Biochemist: The target is a cyclophilin-like domain-containing protein from Coriobacteriales, possibly one domain of it: MRVTMEFDAVAVPVELNDSPAAQALLQHLPLRLSMNGSSVGCCGQLPFALPHDAAQLHDGWADGDLNYKPAGDWLALFFDDEENSARYGGQVTLGHVTGPLGPLRDLAGEHAARIVATGEDGVAGASAREGVHVSVEAPASG

The starting minibinder is: NNLTPAEREQMLIELKEIEEKVKKDPKAHKLDLIAAQQEFTPKASPEQKKEFFSIAKEIEKLL

Modelled complex:
């Protein structure tokens, strides 16, 4: 299942896995979340807990991972420094970014993020095969 | 939510320590700001969050 994480003017495509936490997150979409961007990732605290299996908890991340940390209900999208990530533990992976990571490095500071399902209604749209999957986002009218 | 004066002092101490570590070895300490965010900001007032992120933003310039 594909979702889009919108950070003001930046939209990030993410493919969710089949984990219980990822499937539960889908039930909360569309979701607004305050997230803070740093040099390695953007994280924000969910207003709810996600179900998870303790056996799925792990340390570290791969760059591009969308992770959930049950202690504090943190949602984090990591995009750098995977080689030094082992100290960050107690997380389950929900999915992975399918687009470029570079734009995420420009998201320093707090952002009002939105997470929305992508292409979910796309059965009809995909069958129409419109040549534009990238809708032109309205100019920053926002 | 509101950090006590002692908790706010601890936050400022830890941010200063992170800054010094980042100056010496930025690659080894990049995640320290996320850890500090997760430790302090859930219980911080809006003004205390602004203080945290203002300092964190200065530290991010070193990364």
């Amino acid at each position: 299942m594909r979702v889009t994480m919108e950070f003001d003017a930046v939209a990030v495509p993410v493919e969710l896995n089949d984990s219980p936490a990822a499937q539960a997150l889908l039930q909360h979409l569309p979701l607004r979340l305050s997230m803070n961007g740093s040099s390695v990732g953007c994280c924000g605290q969910l207003p709810f807990a996600l179900p998870h299996d303790a056996a799925q908890l792990h340390d570290g991340w791969a760059d591009g991972d969308l992770n959930y940390k049950p202690a504090g209900d943190w949602l984090a999208l990591f995009f750098d420094d995977e080689e030094n990530s082992a100290r960050y533990g107690g997380q389950v992976t929900l999915g992975h970014v399918t687009g470029p990571l570079g734009p995420l490095r420009d998201l320093a500071g707090e952002h009002a993020a939105r997470i929305v399902a992508t292409g979910e209604d796309g059965v009809a749209g995909a069958s129409a095969r419109e040549g534009v999957h990238v809708s032109v986002e309205a100019p920053a009218s926002g | 939510n509101n950090l006590t004066p002692a908790e706010r002092e601890q936050m400022l101490i830890e941010l200063k320590e992170i800054e010094e570590k980042v100056k010496k070895d930025p690659k080894a300490h990049k995640l320290d700001l996320i850890a500090a965010q997760q430790e302090f900001t859930p219980k911080a007032s809006p003004e205390q969050k602004k203080e945290f992120f203002s300092i964190a933003k200065e530290i991010e310039k070193l990364l």

Where do they meet?

Structural biologist: The binder's second helix lies against target residues including Val40, Gly41, Cys43, Trp74 and Tyr88, and its start reaches Trp61 and Arg87. The third helix meets the target's Asn36, Ser38, Ser39 and Glu110. Nothing here is measured; structures and binding effects alike are computed.

Biochemist: What is your best estimate: does D32W+I34V strengthen, weaken or preserve binding?

Structural biologist: Weakens it greatly, by this estimate. In helix 2, Asp32 forms a salt bridge with target Arg87, and Ile34 rests on target Val40 and Gly41. Tryptophan removes the charge and valine shortens the side chain, but the mutant cannot be placed reliably, and either could be responsible. The start remains our baseline.

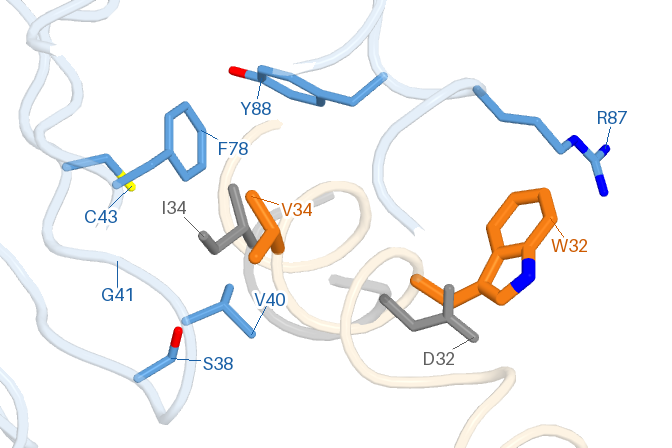
D32W+I34V, with old side chains gray, new ones orange, and target residues, including Val40, Gly41 and Arg87, blue. In every panel, a dashed line is a polar contact in that particular model; a bond that most other predictions lack is treated as absent in the text.

Biochemist: What happens to binding in the K30N mutant?

Structural biologist: It is predicted to stay put. Like lysine, asparagine in this binder loop touches target Val40 and Asp81. It adds a hydrogen bond to Asp81, which may merely replace one to water. Lys30 stays.

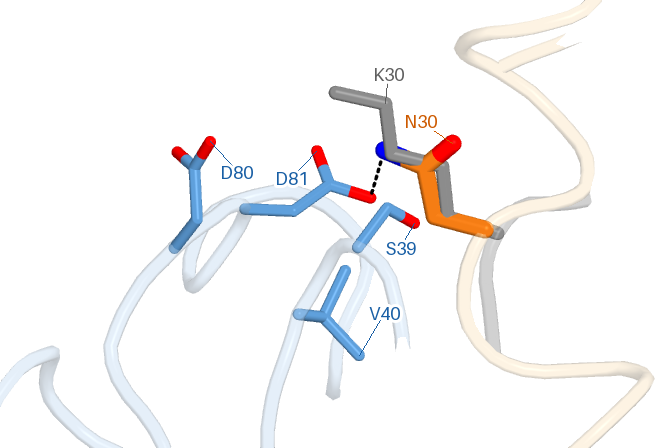
K30N beside target Val40, Asp80 and Asp81.

Biochemist: Hypothetically, would I34M make binding worse or better?

Structural biologist: Better, in the prediction. Methionine keeps isoleucine's contacts with target Val40 and Gly41 and also reaches Cys43 and Phe78. Its longer, flexible chain probably fills this hydrophobic patch more fully, outweighing losses elsewhere, including binder Gln37's hydrogen bond to the target's Cys43 backbone. This becomes the baseline.

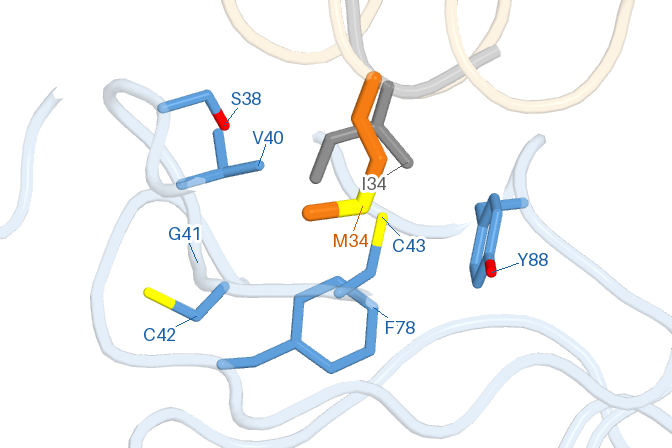
I34M among target Val40, Gly41, Cys43 and Phe78.

Biochemist: Does K30D+L31Q+M34Y make it a better binder?

Structural biologist: No, a far worse one is predicted, with no dependable bound arrangement. Aspartate puts a like charge where Lys30 pairs with target Asp80. Glutamine brings polarity where Leu31 meets target Val40, Trp61 and Arg87, and tyrosine may be too bulky for Met34's place. Any of these could contribute.

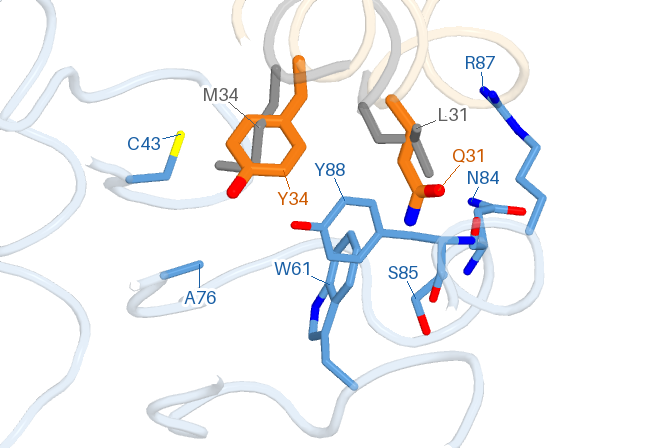
M34Y and L31Q laid onto the baseline's pose, near target Cys43, Trp61 and Tyr88.

Biochemist: Is the L31I mutant a weaker or stronger partner?

Structural biologist: Weaker, as modelled. Isoleucine still touches target Trp61, but trades Val40 and Arg87 for Tyr88. Both side chains are hydrophobic and equal in size, so shape seems to matter at the start of helix 2. Leucine stays.

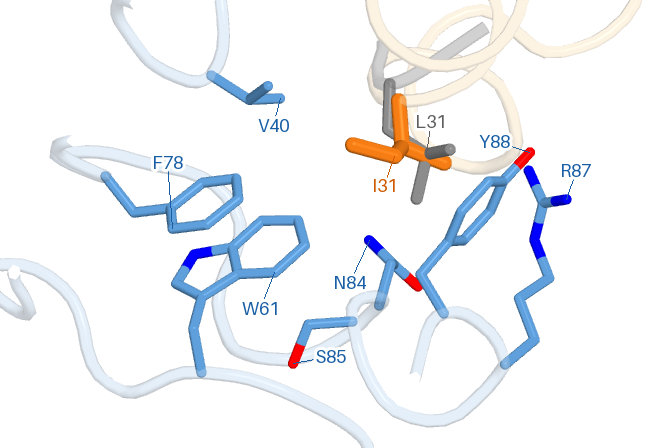
L31I with target Val40, Trp61, Arg87 and Tyr88.

Biochemist: Would you estimate that L31E+D32E strengthens, weakens or preserves binding?

Structural biologist: Weakens it sharply, by this estimate, and no credible complex emerges. Glu31 would put a charge against the target's hydrophobic Val40 and Trp61. Glu32 keeps its charge, though the extra length might disturb the pairing with target Arg87.

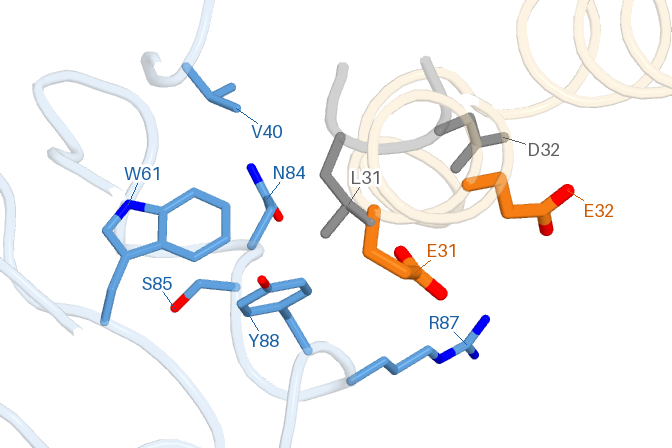
L31E+D32E near target Val40, Trp61 and Arg87.

Biochemist: What happens to binding with Q37I+T41I+F53M?

Structural biologist: It is expected to go down. Ile41 gains contact with target Trp74, but Ile37 only grazes that ring, where glutamine rests against it. Met53 keeps phenylalanine's contact with target Asn36, while binder Met34 loses target Cys43. The gains apparently fail to cover the losses, so the baseline stands.

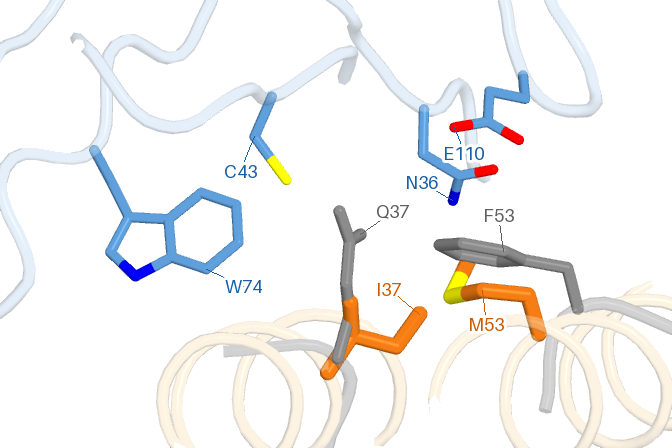
Q37I and F53M with target Asn36, Cys43, Trp74 and Glu110.

Biochemist: Would P42S+F53Q, hypothetically, be worse or better?

Structural biologist: Much worse, by prediction. Pro42 in helix 2 sits against target Gln45 and Trp74, and Phe53 in helix 3 against target Asn36. Both polar replacements hardly reach those partners. The lost ring packing probably outweighs a new hydrogen bond from binder Gln37 to target Asn36.

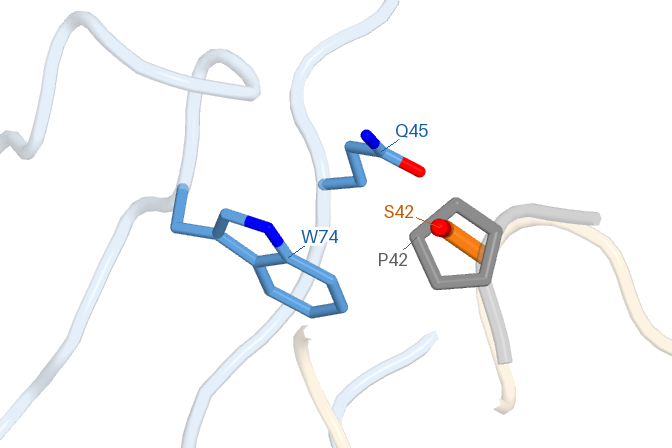
P42S beside target Gln45 and Trp74.

Biochemist: Does T4S+F53Y improve the binder?

Structural biologist: Yes, it is predicted to. Tyr53 keeps an aromatic ring on target Asn36 and extends to Glu110. Binder Gln37 regains its bond to the target's Cys43 backbone and Leu31 picks up target Tyr88, though Ala28 loses its backbone bond to target Arg87. Position 4 makes no lasting contact, but neither mutation is tried alone. Both join the baseline.

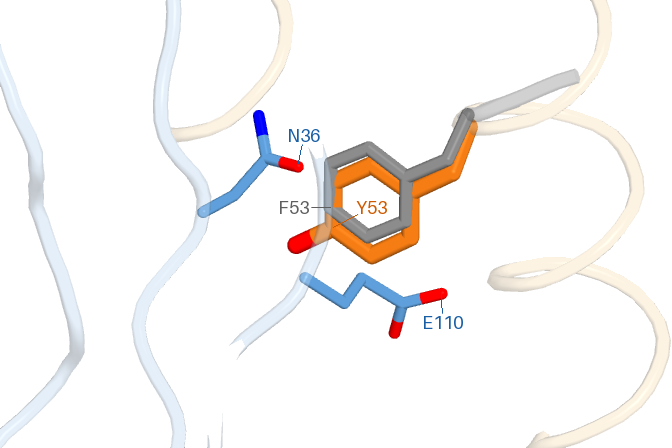
F53Y beside target Asn36 and Glu110.

Biochemist: Is L31V+D32F+L63I a weaker or stronger partner?

Structural biologist: Far weaker, the prediction suggests, with no settled placement. Valine shortens the side chain facing target Trp61, phenylalanine cannot form the salt bridge to target Arg87, and isoleucine reshapes the binder's end beside target Ser39. Their effects cannot be separated.

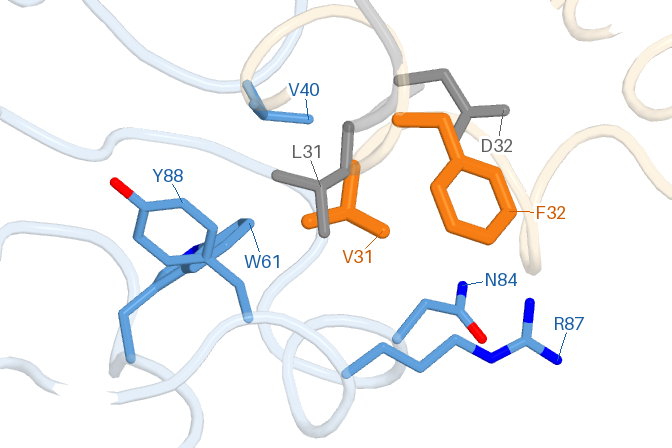
L31V and D32F near target Trp61, Arg87 and Tyr88.

Biochemist: What is your estimate for K27R: strengthened, weakened or preserved binding?

Structural biologist: Greatly weakened, by this estimate. This loop residue hydrogen-bonds through its backbone to target Asn84 with either side chain, and the charge is unchanged. The contacts don't explain the drop.

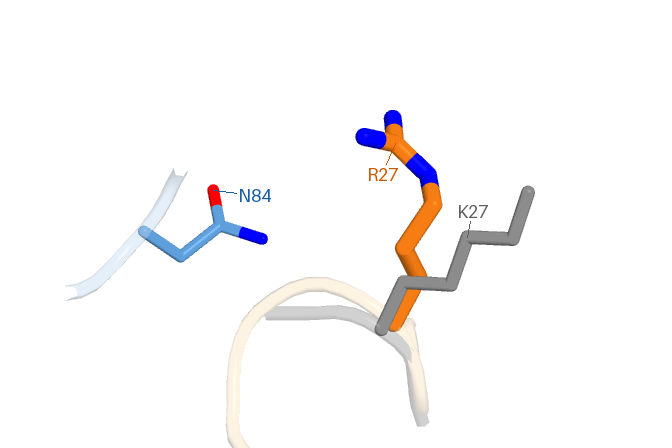
K27R beside target Asn84.

Biochemist: What becomes of binding in H29Q+Y53H+L63S?

Structural biologist: It is predicted to fall steeply. Position 29 only brushes target Arg87 either way. His53 keeps tyrosine's partners and adds a hydrogen bond to target Asn36. However, Ser63 gives up leucine's contact with target Ser39, and Gln37 loses its bond to target Cys43. Those losses, or the smaller ring at 53, may be the cost.

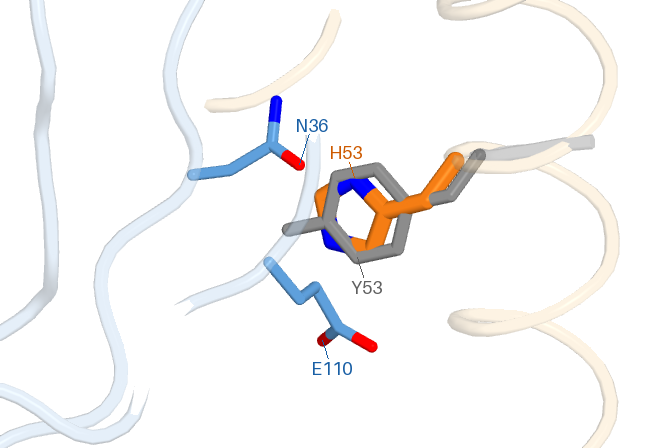
Y53H with target Asn36 and Glu110.

Biochemist: Hypothetically, would D32L+E60W+L63M bind worse or better?

Structural biologist: Far worse, as computed, and its position on the target is uncertain. Glu60 in helix 3 lies along target Ser38 and Ser39, hydrogen-bonding to the latter's backbone. Bulky tryptophan seems ill suited to that polar spot. Leu32 also forfeits the pairing with target Arg87, while Met63's part is unclear.

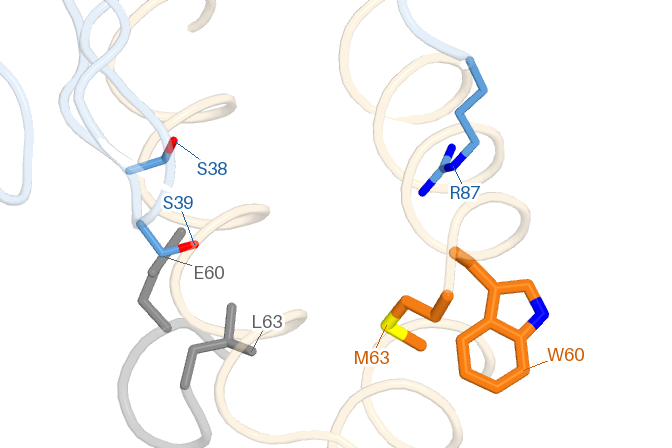
E60W and L63M laid onto the baseline's pose, near target Ser38 and Ser39.

Biochemist: Does K21E+Q38M+Y53R make a better binder?

Structural biologist: No, a much worse one, by prediction. Met38 in helix 2 stays against target Trp74 and Tyr88 and adds Cys43, but loses glutamine's hydrogen bond to Tyr88. Arg53 gains a salt bridge to target Glu110 while leaving Asn36, and binder Gln37 switches its bond from target Cys43 to Asn36. These look like poor trades, though position 21, away from the interface, could also matter.

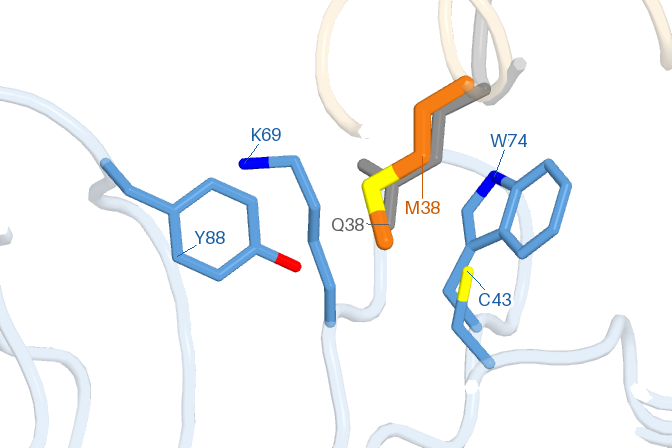
Q38M among target Cys43, Trp74 and Tyr88.

Biochemist: Is M34I+Y53H a weaker or stronger partner?

Structural biologist: Much weaker, as modelled. Ile34 reaches only target Val40 and Gly41, giving up Cys43, Phe78 and Tyr88, which fits methionine's earlier advantage. His53 again hydrogen-bonds to target Asn36 but here loses Glu110, so both mutations may contribute.

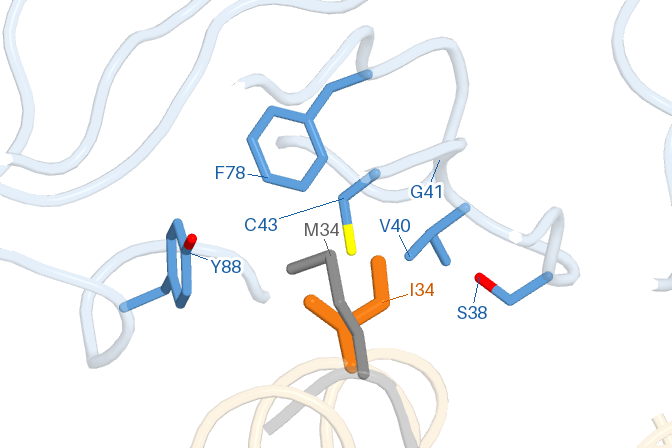
M34I with target Val40, Gly41, Cys43 and Phe78.

Biochemist: By your best estimate, does Q38L+Y53F strengthen, weaken or preserve binding?

Structural biologist: A large weakening is expected. Leu38 touches target Lys69 as well as Trp74 and Tyr88, but cannot hydrogen-bond to Tyr88. Phe53 loses target Glu110, and Gln37's bond to target Cys43 goes too. Extra hydrophobic contact seems a poor substitute for well-placed polar groups.

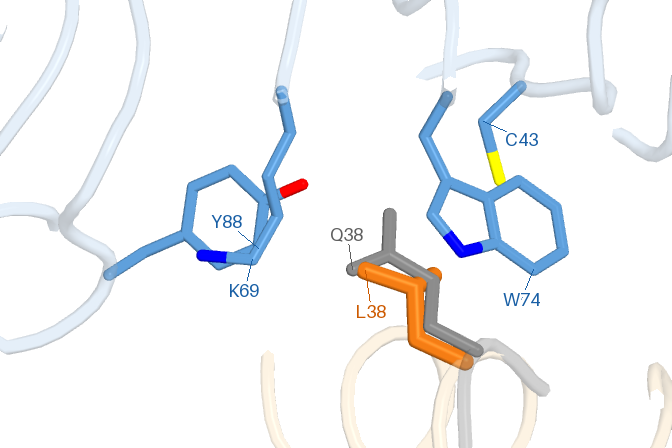
Q38L among target Lys69, Trp74 and Tyr88.

Biochemist: What happens to binding with L12K+E14K+A35K?

Structural biologist: It is predicted to go up. Positions 12 and 14 in helix 1 have no persistent target contact before or after. Lys35 in helix 2 just skims target Arg87, and binder Gln38 gains contact with target Cys43. The contacts explain little; the added positive charge might act indirectly. All three are carried forward.

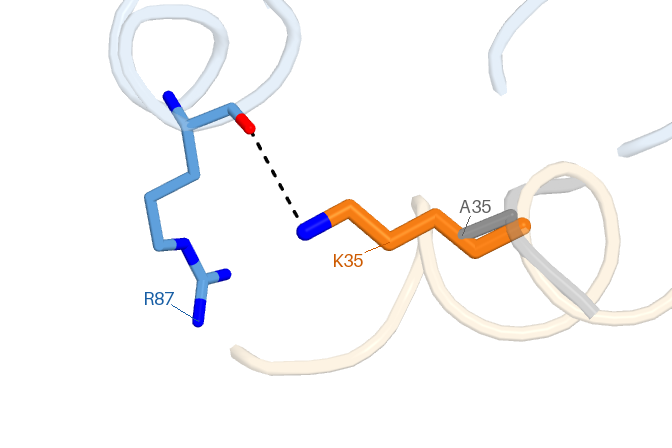
A35K beside target Arg87.

Biochemist: Which design comes out best overall?

Structural biologist: The one carrying T4S+L12K+E14K+I34M+A35K+F53Y. It is predicted to bind far better than the start, with a confidently modelled interface. Its sequence is: NNLSPAEREQMKIKLKEIEEKVKKDPKAHKLDLMKAQQEFTPKASPEQKKEFYSIAKEIEKLL

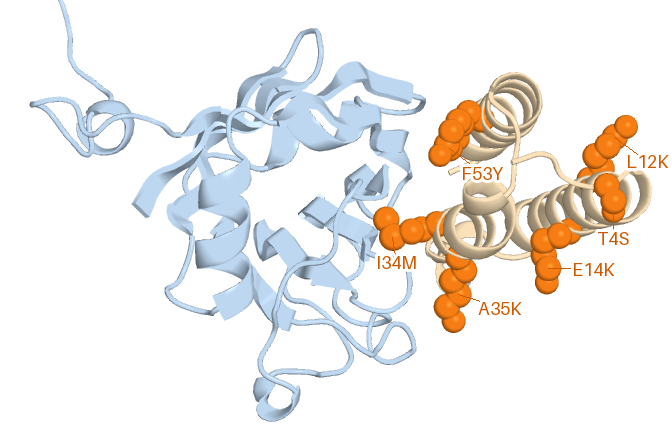
The final complex, with the target pale blue, the binder pale orange, and side chains that differ from the start as orange spheres.

Biochemist: So what does this target want from a binder?

Structural biologist: The predictions favor hydrophobic side chains of particular shapes along helix 2: leucine at 31 against target Trp61 and Tyr88, flexible methionine at 34 reaching target Cys43 and Phe78, and proline at 42 against target Gln45 and Trp74. Between them, they favor glutamines at 37 and 38, which hydrogen-bond to the target's Cys43 backbone and Tyr88 respectively.

Around that helix, they favor tyrosine at 53 across target Asn36 and Glu110, lysine at 30 paired with target Asp80, and Glu60 and Leu63 by target Ser39.

They disfavor isoleucine at 31 or 34 and arginine at 27. Mutants with polar residues at 31, hydrophobic ones at 38 or nonaromatic ones at 53 also fare poorly, as does every mutant replacing Asp32, although its salt bridge is not among the final contacts. Those changes always come with other mutations, so they are less certain warnings.